# Substitutions in an antibody Fv directed at ribosomal protein eL31

The starting design is an antibody Fv whose loops lie across strands of its target and reach the neighbouring helices and loops. The target is large ribosomal subunit protein eL31 from unclassified Euryarchaeota. Every structure and outcome described here is computed, and none has been tested by experiment.

Target sequence: MAEQEEERIMIVPLRAAWAASRTDRTPRAIKAIREHVKQHLKPDRIFIDDVLNEFLWKRGREHPPRRIRIKAIKFEDGSAVVSLPED

Starting design: VH: QVQLVQSGAEVKKPGASVKVSCKASGYTYKYEVSNWVRQAPGQGLEWMGEIFNNSGETYYDEKFQGRVTMTRDTSISTAYMELSRLRSDDTAVYYCARVFLFRGGSAEYWGQGTTVTVSS VL: DIQMTQSPSFLSASVGDRVTITCRASQSIGDSLAWYQQKPEKAPKRLIYKASRLDSGVPSRFSGSGSGTEFTLTISSLQPEDFATYYCQQAYSYPLTFGQGTKLEIK

Predicted structure:
Amino acid sequence: MAEQEEERIMIVPLRAAWAASRTDRTPRAIKAIREHVKQHLKPDRIFIDDVLNEFLWKRGREHPPRRIRIKAIKFEDGSAVVSLPED
Amino acid sequence: QVQLVQSGAEVKKPGASVKVSCKASGYTYKYEVSNWVRQAPGQGLEWMGEIFNNSGETYYDEKFQGRVTMTRDTSISTAYMELSRLRSDDTAVYYCARVFLFRGGSAEYWGQGTTVTVSS
Amino acid sequence: DIQMTQSPSFLSASVGDRVTITCRASQSIGDSLAWYQQKPEKAPKRLIYKASRLDSGVPSRFSGSGSGTEFTLTISSLQPEDFATYYCQQAYSYPLTFGQGTKLEIK
Repeated sequence: MAEQEEERIMIVPLRAAWAASRTDRTPRAIKAIREHVKQHLKPDRIFIDDVLNEFLWKRGREHPPRRIRIKAIKFEDGSAVVSLPED
Repeated sequence: QVQLVQSGAEVKKPGASVKVSCKASGYTYKYEVSNWVRQAPGQGLEWMGEIFNNSGETYYDEKFQGRVTMTRDTSISTAYMELSRLRSDDTAVYYCARVFLFRGGSAEYWGQGTTVTVSS
Repeated sequence: DIQMTQSPSFLSASVGDRVTITCRASQSIGDSLAWYQQKPEKAPKRLIYKASRLDSGVPSRFSGSGSGTEFTLTISSLQPEDFATYYCQQAYSYPLTFGQGTKLEIK
């Protein structure tokens, strides 16, 4: 694996996703997470971990959480992985 | 050490579709992203889109306005790009490139290219 | 869409020369910039990522610098195998656009 360069635990507000039409809410929540990570860590590519993705989708397209606590890790190749924190 | 092999050259008429395949030989990797880039004769590189191989999530350049579909079959390590409603200015060499995330600096590999010719 | 503009479009140089190719982004892209080399009838090869980081196996005569909107690729002592077309690509936001290319020819 490439070397880890930076790790952050962040709380991402997802209120903008709730302003979208109901069927777009969860896709917009994922986009909001990507934008937040892009702004703060400035990675080239953002990989959303499968567990986090399943968490965001478990209540369907219309009921994402209003905010979410995530762990984002940026690697020396410029890529980042976003996951749920372990606790 | 990773080799990407693309499907062979195609000659198409305007209005048809083409589907190009890109297989990674003997290897699968969870954190792969497959990019598609084309190059018209005598022209520069044009990014078309990418697909995250694990989730199937796609990002396309809007200039292909619903004409492009990128898919993958993880069981055979193969990515696909389909371009529909072909026109003569779609004549190009189509490249796939795979980025193996979190593998260090030398983790981007390119296929040999697939020539697609669109003529009446 | 972020437009990437390279200069010069063509460059003629001799073996041993120091050459510099520039790439300008239409808006800030931080350091999310890669440089590619393409030889005739071959696929591109990435040389540099994150503006200044050398890919594995790329000779140390290649270097990259810049951030924001202005970037350079430098070849400190040109070798015969370096005659190719060079492209920059931004990785900041979709679509991941390429520059128009710089063709480097032997004098």

Numbering is sequential along each chain. Antibody residues are marked heavy or light, and all others belong to the target. At the outset, heavy Y31, F52, N54, L101 and F102 surround target F47, while heavy E50 and E57 form salt bridges with target R45 and R34, respectively. The light chain meets an acidic region comprising target D44, E76 and D77. Each step modifies the best design so far, called the template, and is judged against it.

1. Heavy N35E and heavy L101E replace an asparagine that hydrogen-bonds to target R45 and a leucine that rests on target F47 and S79. The predicted effect on binding is highly unfavorable, and the template stands. The variant cannot be placed reliably on the target. Burying a carboxylate against F47 is a plausible cost, although the two substitutions are not tested separately.

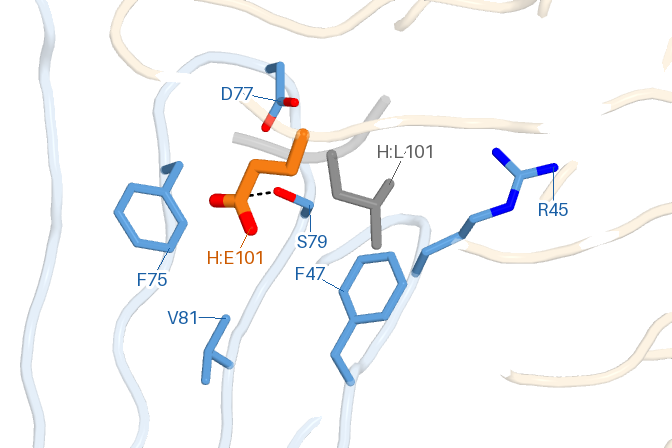
Heavy L101E near target R45, F47 and S79, with the old side chain in gray, the new in orange and target residues in blue. Dashes in these pictures mark polar contacts in a single prediction; the discussion ignores those that don't recur across predictions.

2. Light A91L and light Y92K alter an alanine lying against target D44 and a tyrosine that contacts target K38 through packing and a backbone hydrogen bond. Next to the template, this variant is predicted to bind better, and both substitutions are carried forward. Light K92 forms a salt bridge with D44 as light K50 loses its own, whereas light L91 only grazes D44 and R45. Heavy R103 and G104 gain backbone hydrogen bonds to target D77. The relocated charge pair may help, but neither substitution can be credited alone.

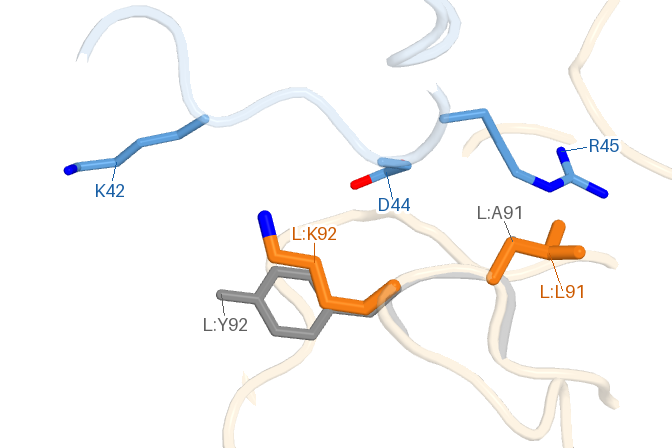
Light Y92K and A91L beside target K42, D44 and R45, with the old binder laid onto the new pose.

3. Heavy E50R reverses the charge of the glutamate paired with target R45. Carrying it, the antibody is expected to bind far worse than the template, which is retained. No dependable pose emerges, most likely because the salt bridge gives way to repulsion between two arginines.

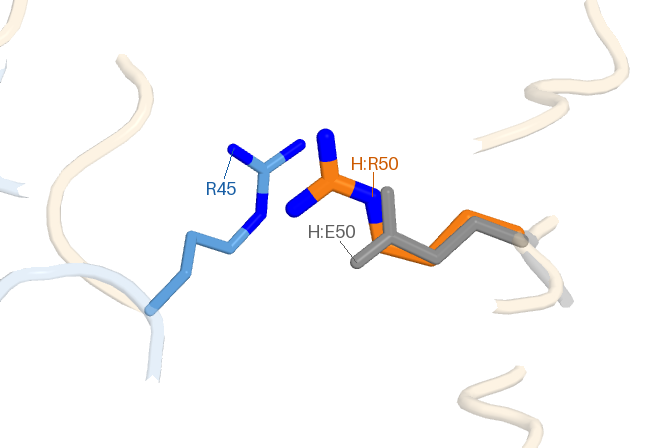
Heavy E50R and target R45, with the variant laid onto the earlier design's pose.

4. Heavy V99D and heavy F100Y change two CDR-H3 residues in marginal contact with target R45 and D77, respectively. With this pair, the antibody is predicted to bind much less avidly, so neither is kept. The pose is too uncertain for contacts to explain the loss. One possibility is that a charge near the base of the loop disturbs its shape, despite the nearby R45.

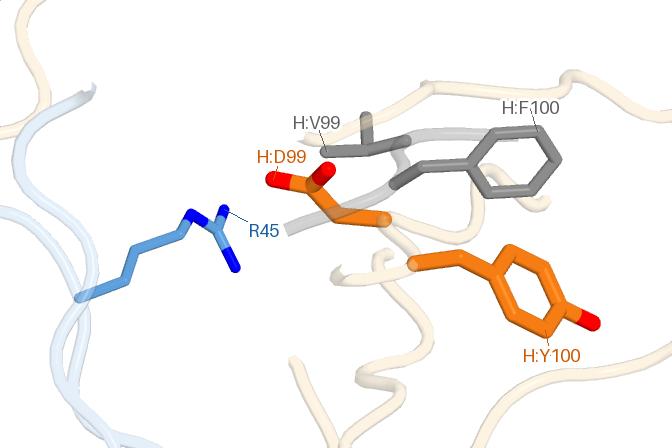
Heavy V99D and F100Y near target R45.

5. Heavy F102S removes a ring that lies against target M1, F75, S79, A80 and V81, at a position that also makes backbone hydrogen bonds with A2 and D77. The substitution weakens modelled binding and is set aside. The serine finds no stable partner, and the pose shifts, bringing heavy Y31 to target D49 and V81. This template's pose appears to rely on nonpolar packing that serine does not replace.

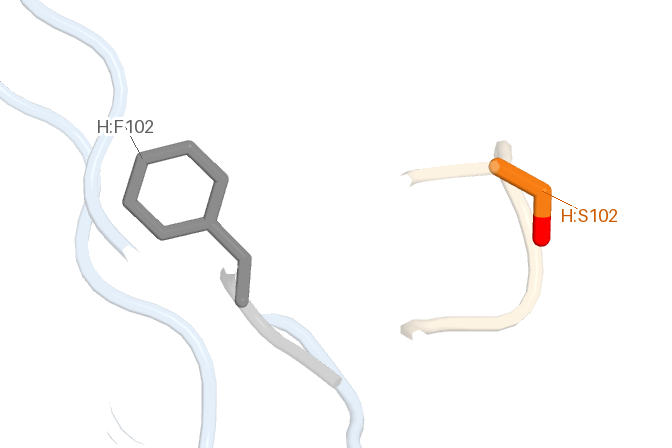
Heavy F102S, with the old binder laid onto the new pose and no target residue near enough to draw.

6. Heavy Y31V and heavy E57D shorten a tyrosine touching target F47 and the glutamate paired with target R34. Of the two designs, the better predicted binder is by far the template, which stays. The variant has no well-defined placement. Both new side chains may fall short of their partners, since conserving a charge does not conserve its reach.

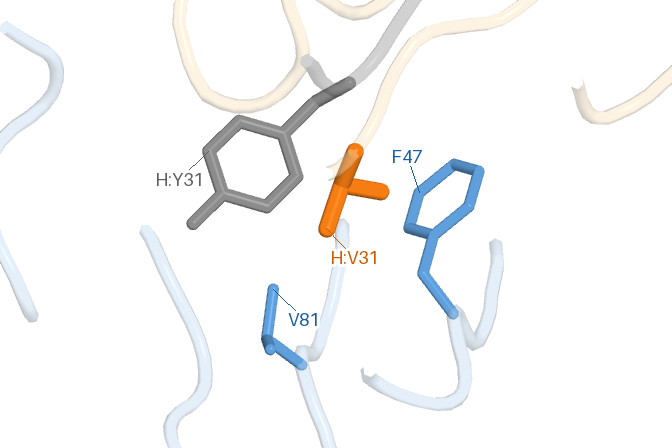
Heavy Y31V near target F47 and V81.

7. Heavy F102Q replaces the ring lying against target M1, F75 and V81, and light K50H replaces a lysine resting on target D77. The computed effect on binding is strongly unfavorable, and the template is unchanged. No trustworthy pose is obtained. Lost nonpolar packing would be consistent with step 5, although the histidine may add to the penalty.

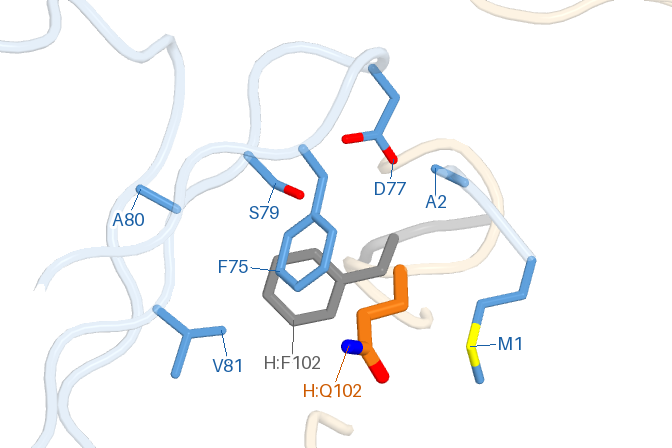
Heavy F102Q among target M1, F75, D77 and V81.

8. Heavy V33L lengthens a CDR-H1 residue that has no persistent target contact. Compared with the template, the variant is predicted to bind better, and it becomes the new template. Heavy L33 reaches target F47 and the pose shifts. Heavy Y31 and N54 leave F47, with the tyrosine now touching F75 and hydrogen-bonding to D49. The gain belongs to this single substitution, probably because the extra carbon brings a nonpolar surface within reach of the ring.

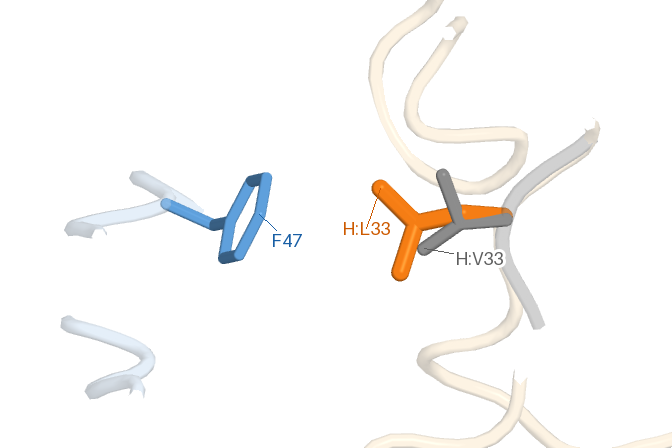
Heavy V33L and target F47, with the old binder laid onto the new pose.

9. Heavy N54D puts a charge on a residue that touches target D49 and D50 and hydrogen-bonds to both the backbone and side chain of D50. Carrying it, the antibody is modelled as binding far worse, so the asparagine stays. Heavy D54 contacts F47 but sits close to the like charge of D50, and heavy Y31 loses its hold on D49. The likely cause is the exchange of a hydrogen-bond donor for a repelling carboxylate.

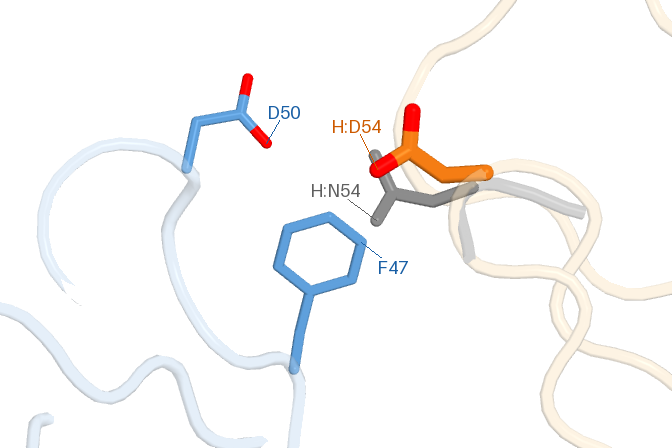
Heavy N54D beside target F47 and D50, with the old binder laid onto the new pose.

10. Heavy L101V shortens a leucine that contacts target F47, F75, D77 and S79 and shares a backbone hydrogen bond with D77, while light R53M replaces an arginine paired with target E76. With both, the antibody is expected to bind less avidly, and the template is kept. The valine retains only F75 and S79, and the methionine makes no lasting contact. Reduced coverage of F47 and the missing salt bridge could each contribute.

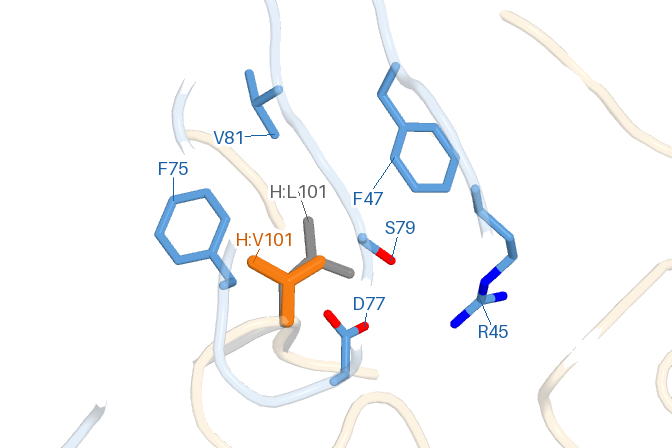
Heavy L101V near target F47, F75, D77 and S79.

11. Heavy K30L and heavy S55K replace a lysine that brushes target D49 and a serine set against target D50. Together they make predicted binding much weaker, and neither is adopted. The leucine has no stable contact, while heavy K55 rests on target N53, close to the positive charge of R34. Heavy L101 also loses contact with D77 and S79. Repulsion or crowding at heavy position 55 may be responsible, as may removal of the lysine near D49.

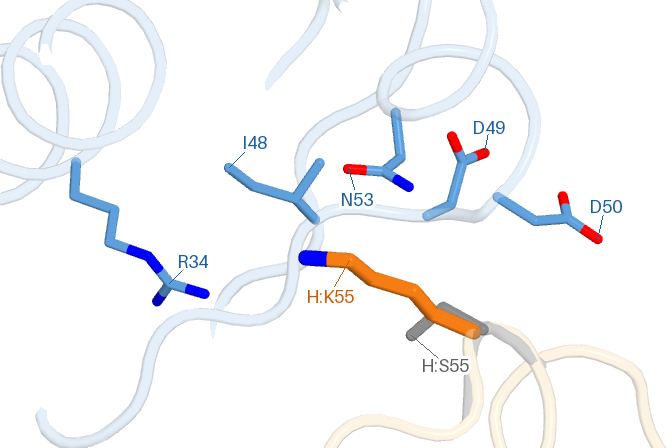
Heavy S55K near target R34, D50 and N53.

12. Heavy F102G and light L91N act on residues that are only lightly engaged in the current pose, the first skimming target F75 and E76 and the second D44 and R45. The predicted effect on binding is favorable, and both enter the template. Heavy G102 makes backbone hydrogen bonds with target E3 and D77, and heavy R103 and G104 regain theirs with D77. Light N91 remains peripheral, near R45 and D77. With the ring already largely disengaged, unlike in steps 5 and 7, glycine may cost little packing and let the backbone approach the target. Its contribution is not separated from that of the asparagine.

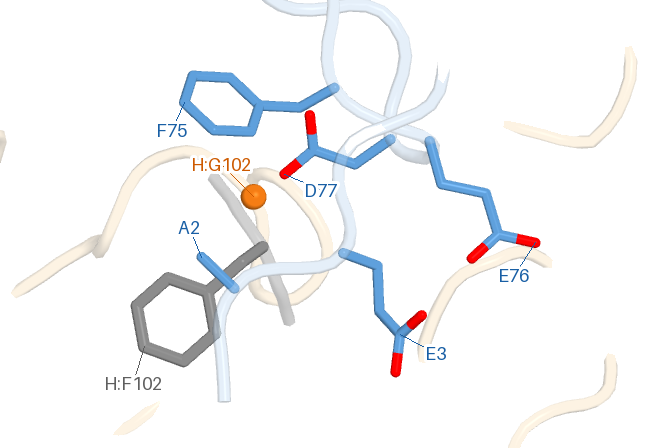
Heavy F102G near target E3, F75, E76 and D77.

13. Heavy S55D and light N91F replace a serine in glancing contact with target I48, D49 and D50 and an asparagine at the edge of R45 and D77. Next to the template, the variant is computed to bind worse and is dropped. Heavy D55 lies against D50, while light F91 is no more engaged than its predecessor. Adjacent carboxylates may be the cost, though the contacts change too little to settle the matter.

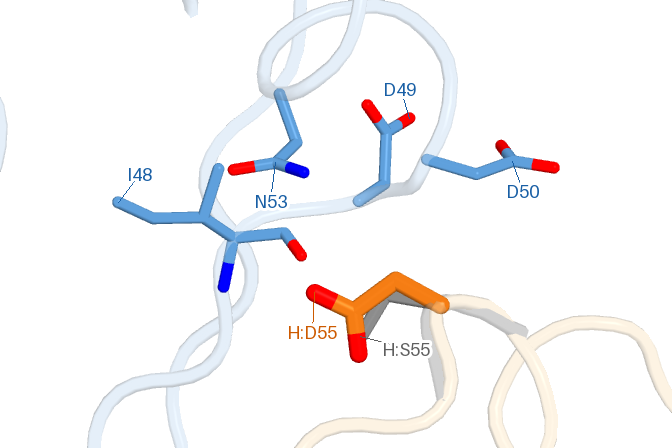
Heavy S55D near target I48, D49, D50 and N53.

14. Heavy L33F and heavy Y59A alter two residues that both touch target F47. Carrying them, the antibody is predicted to bind worse than the template, which remains in place. Heavy F33 still meets F47, but heavy A59 loses contact, and heavy G102 exchanges its hydrogen bonds to E3 and D77 for one to S79. The larger ring may displace the interface, or simply fail to compensate for the missing tyrosine.

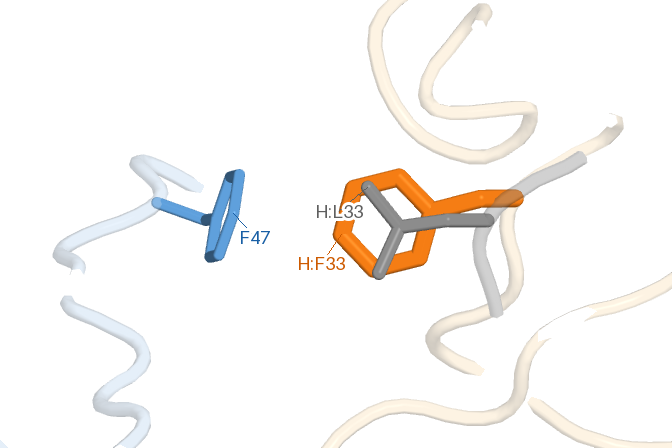
Heavy L33F and target F47.

15. Heavy L33K replaces the leucine on target F47, and light K92Y restores the original tyrosine in place of the lysine paired with target D44. With these substitutions, the antibody is expected to bind far less avidly, and the template is retained. Heavy K33 still touches F47 but lies near the like charge of R45, and light Y92 has no steady partner. The salt bridge from heavy E50 to R45 is also lost, as is a hydrogen bond from heavy N54 to D50. Disrupted charge pairing on both chains is the probable explanation.

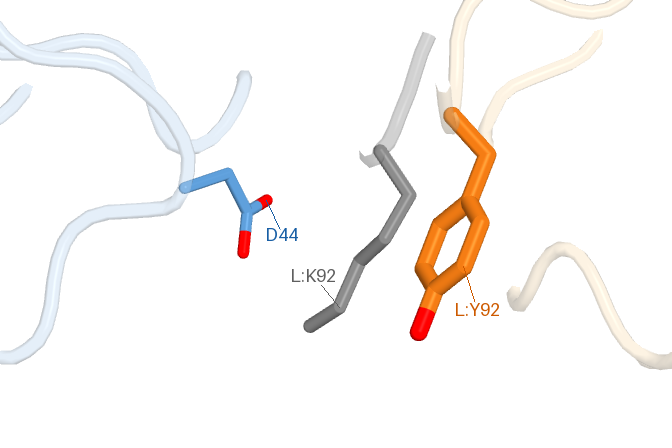
Light K92Y and target D44.

The best design overall is the variant from step 12, which is predicted to bind far better than the starting design. It differs from the start by heavy V33L, heavy F102G, light A91N and light Y92K.

Final design: VH: QVQLVQSGAEVKKPGASVKVSCKASGYTYKYELSNWVRQAPGQGLEWMGEIFNNSGETYYDEKFQGRVTMTRDTSISTAYMELSRLRSDDTAVYYCARVFLGRGGSAEYWGQGTTVTVSS VL: DIQMTQSPSFLSASVGDRVTITCRASQSIGDSLAWYQQKPEKAPKRLIYKASRLDSGVPSRFSGSGSGTEFTLTISSLQPEDFATYYCQQNKSYPLTFGQGTKLEIK

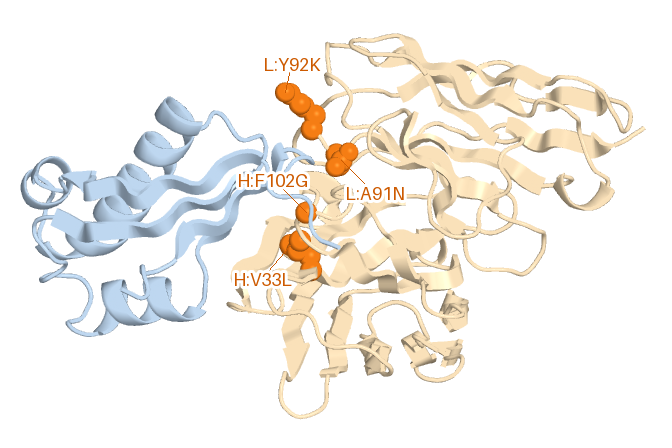
The whole final complex, with the target in pale blue, the antibody in pale orange and the side chains that differ from the start as orange spheres.

Taken together, the predictions favor a nonpolar enclosure for target F47, built from leucines at heavy 33 and 101 and aromatic rings at heavy 52 and 59. Around it they favor complementary charges: heavy E50 and E57 opposite target R45 and R34, and light K92 and R53 opposite target D44 and E76. Target D49 and D50 appear best served by neutral hydrogen-bond donors, heavy Y31 and N54, with a small uncharged neighbour at heavy 55. Target E3 and D77 are held by backbone hydrogen bonds from the glycine-rich stretch at heavy 102 to 105, although glycine at heavy 102 is examined only alongside heavy L33 and light N91.

The predictions disfavor a positive charge facing target R45 and a carboxylate facing D50, each shown by a single substitution. On the less direct evidence of paired substitutions, they also argue against placing charges beside F47 or at the base of CDR-H3, bringing a lysine near R34, and shortening the side chains that reach F47 or form the surrounding salt bridges.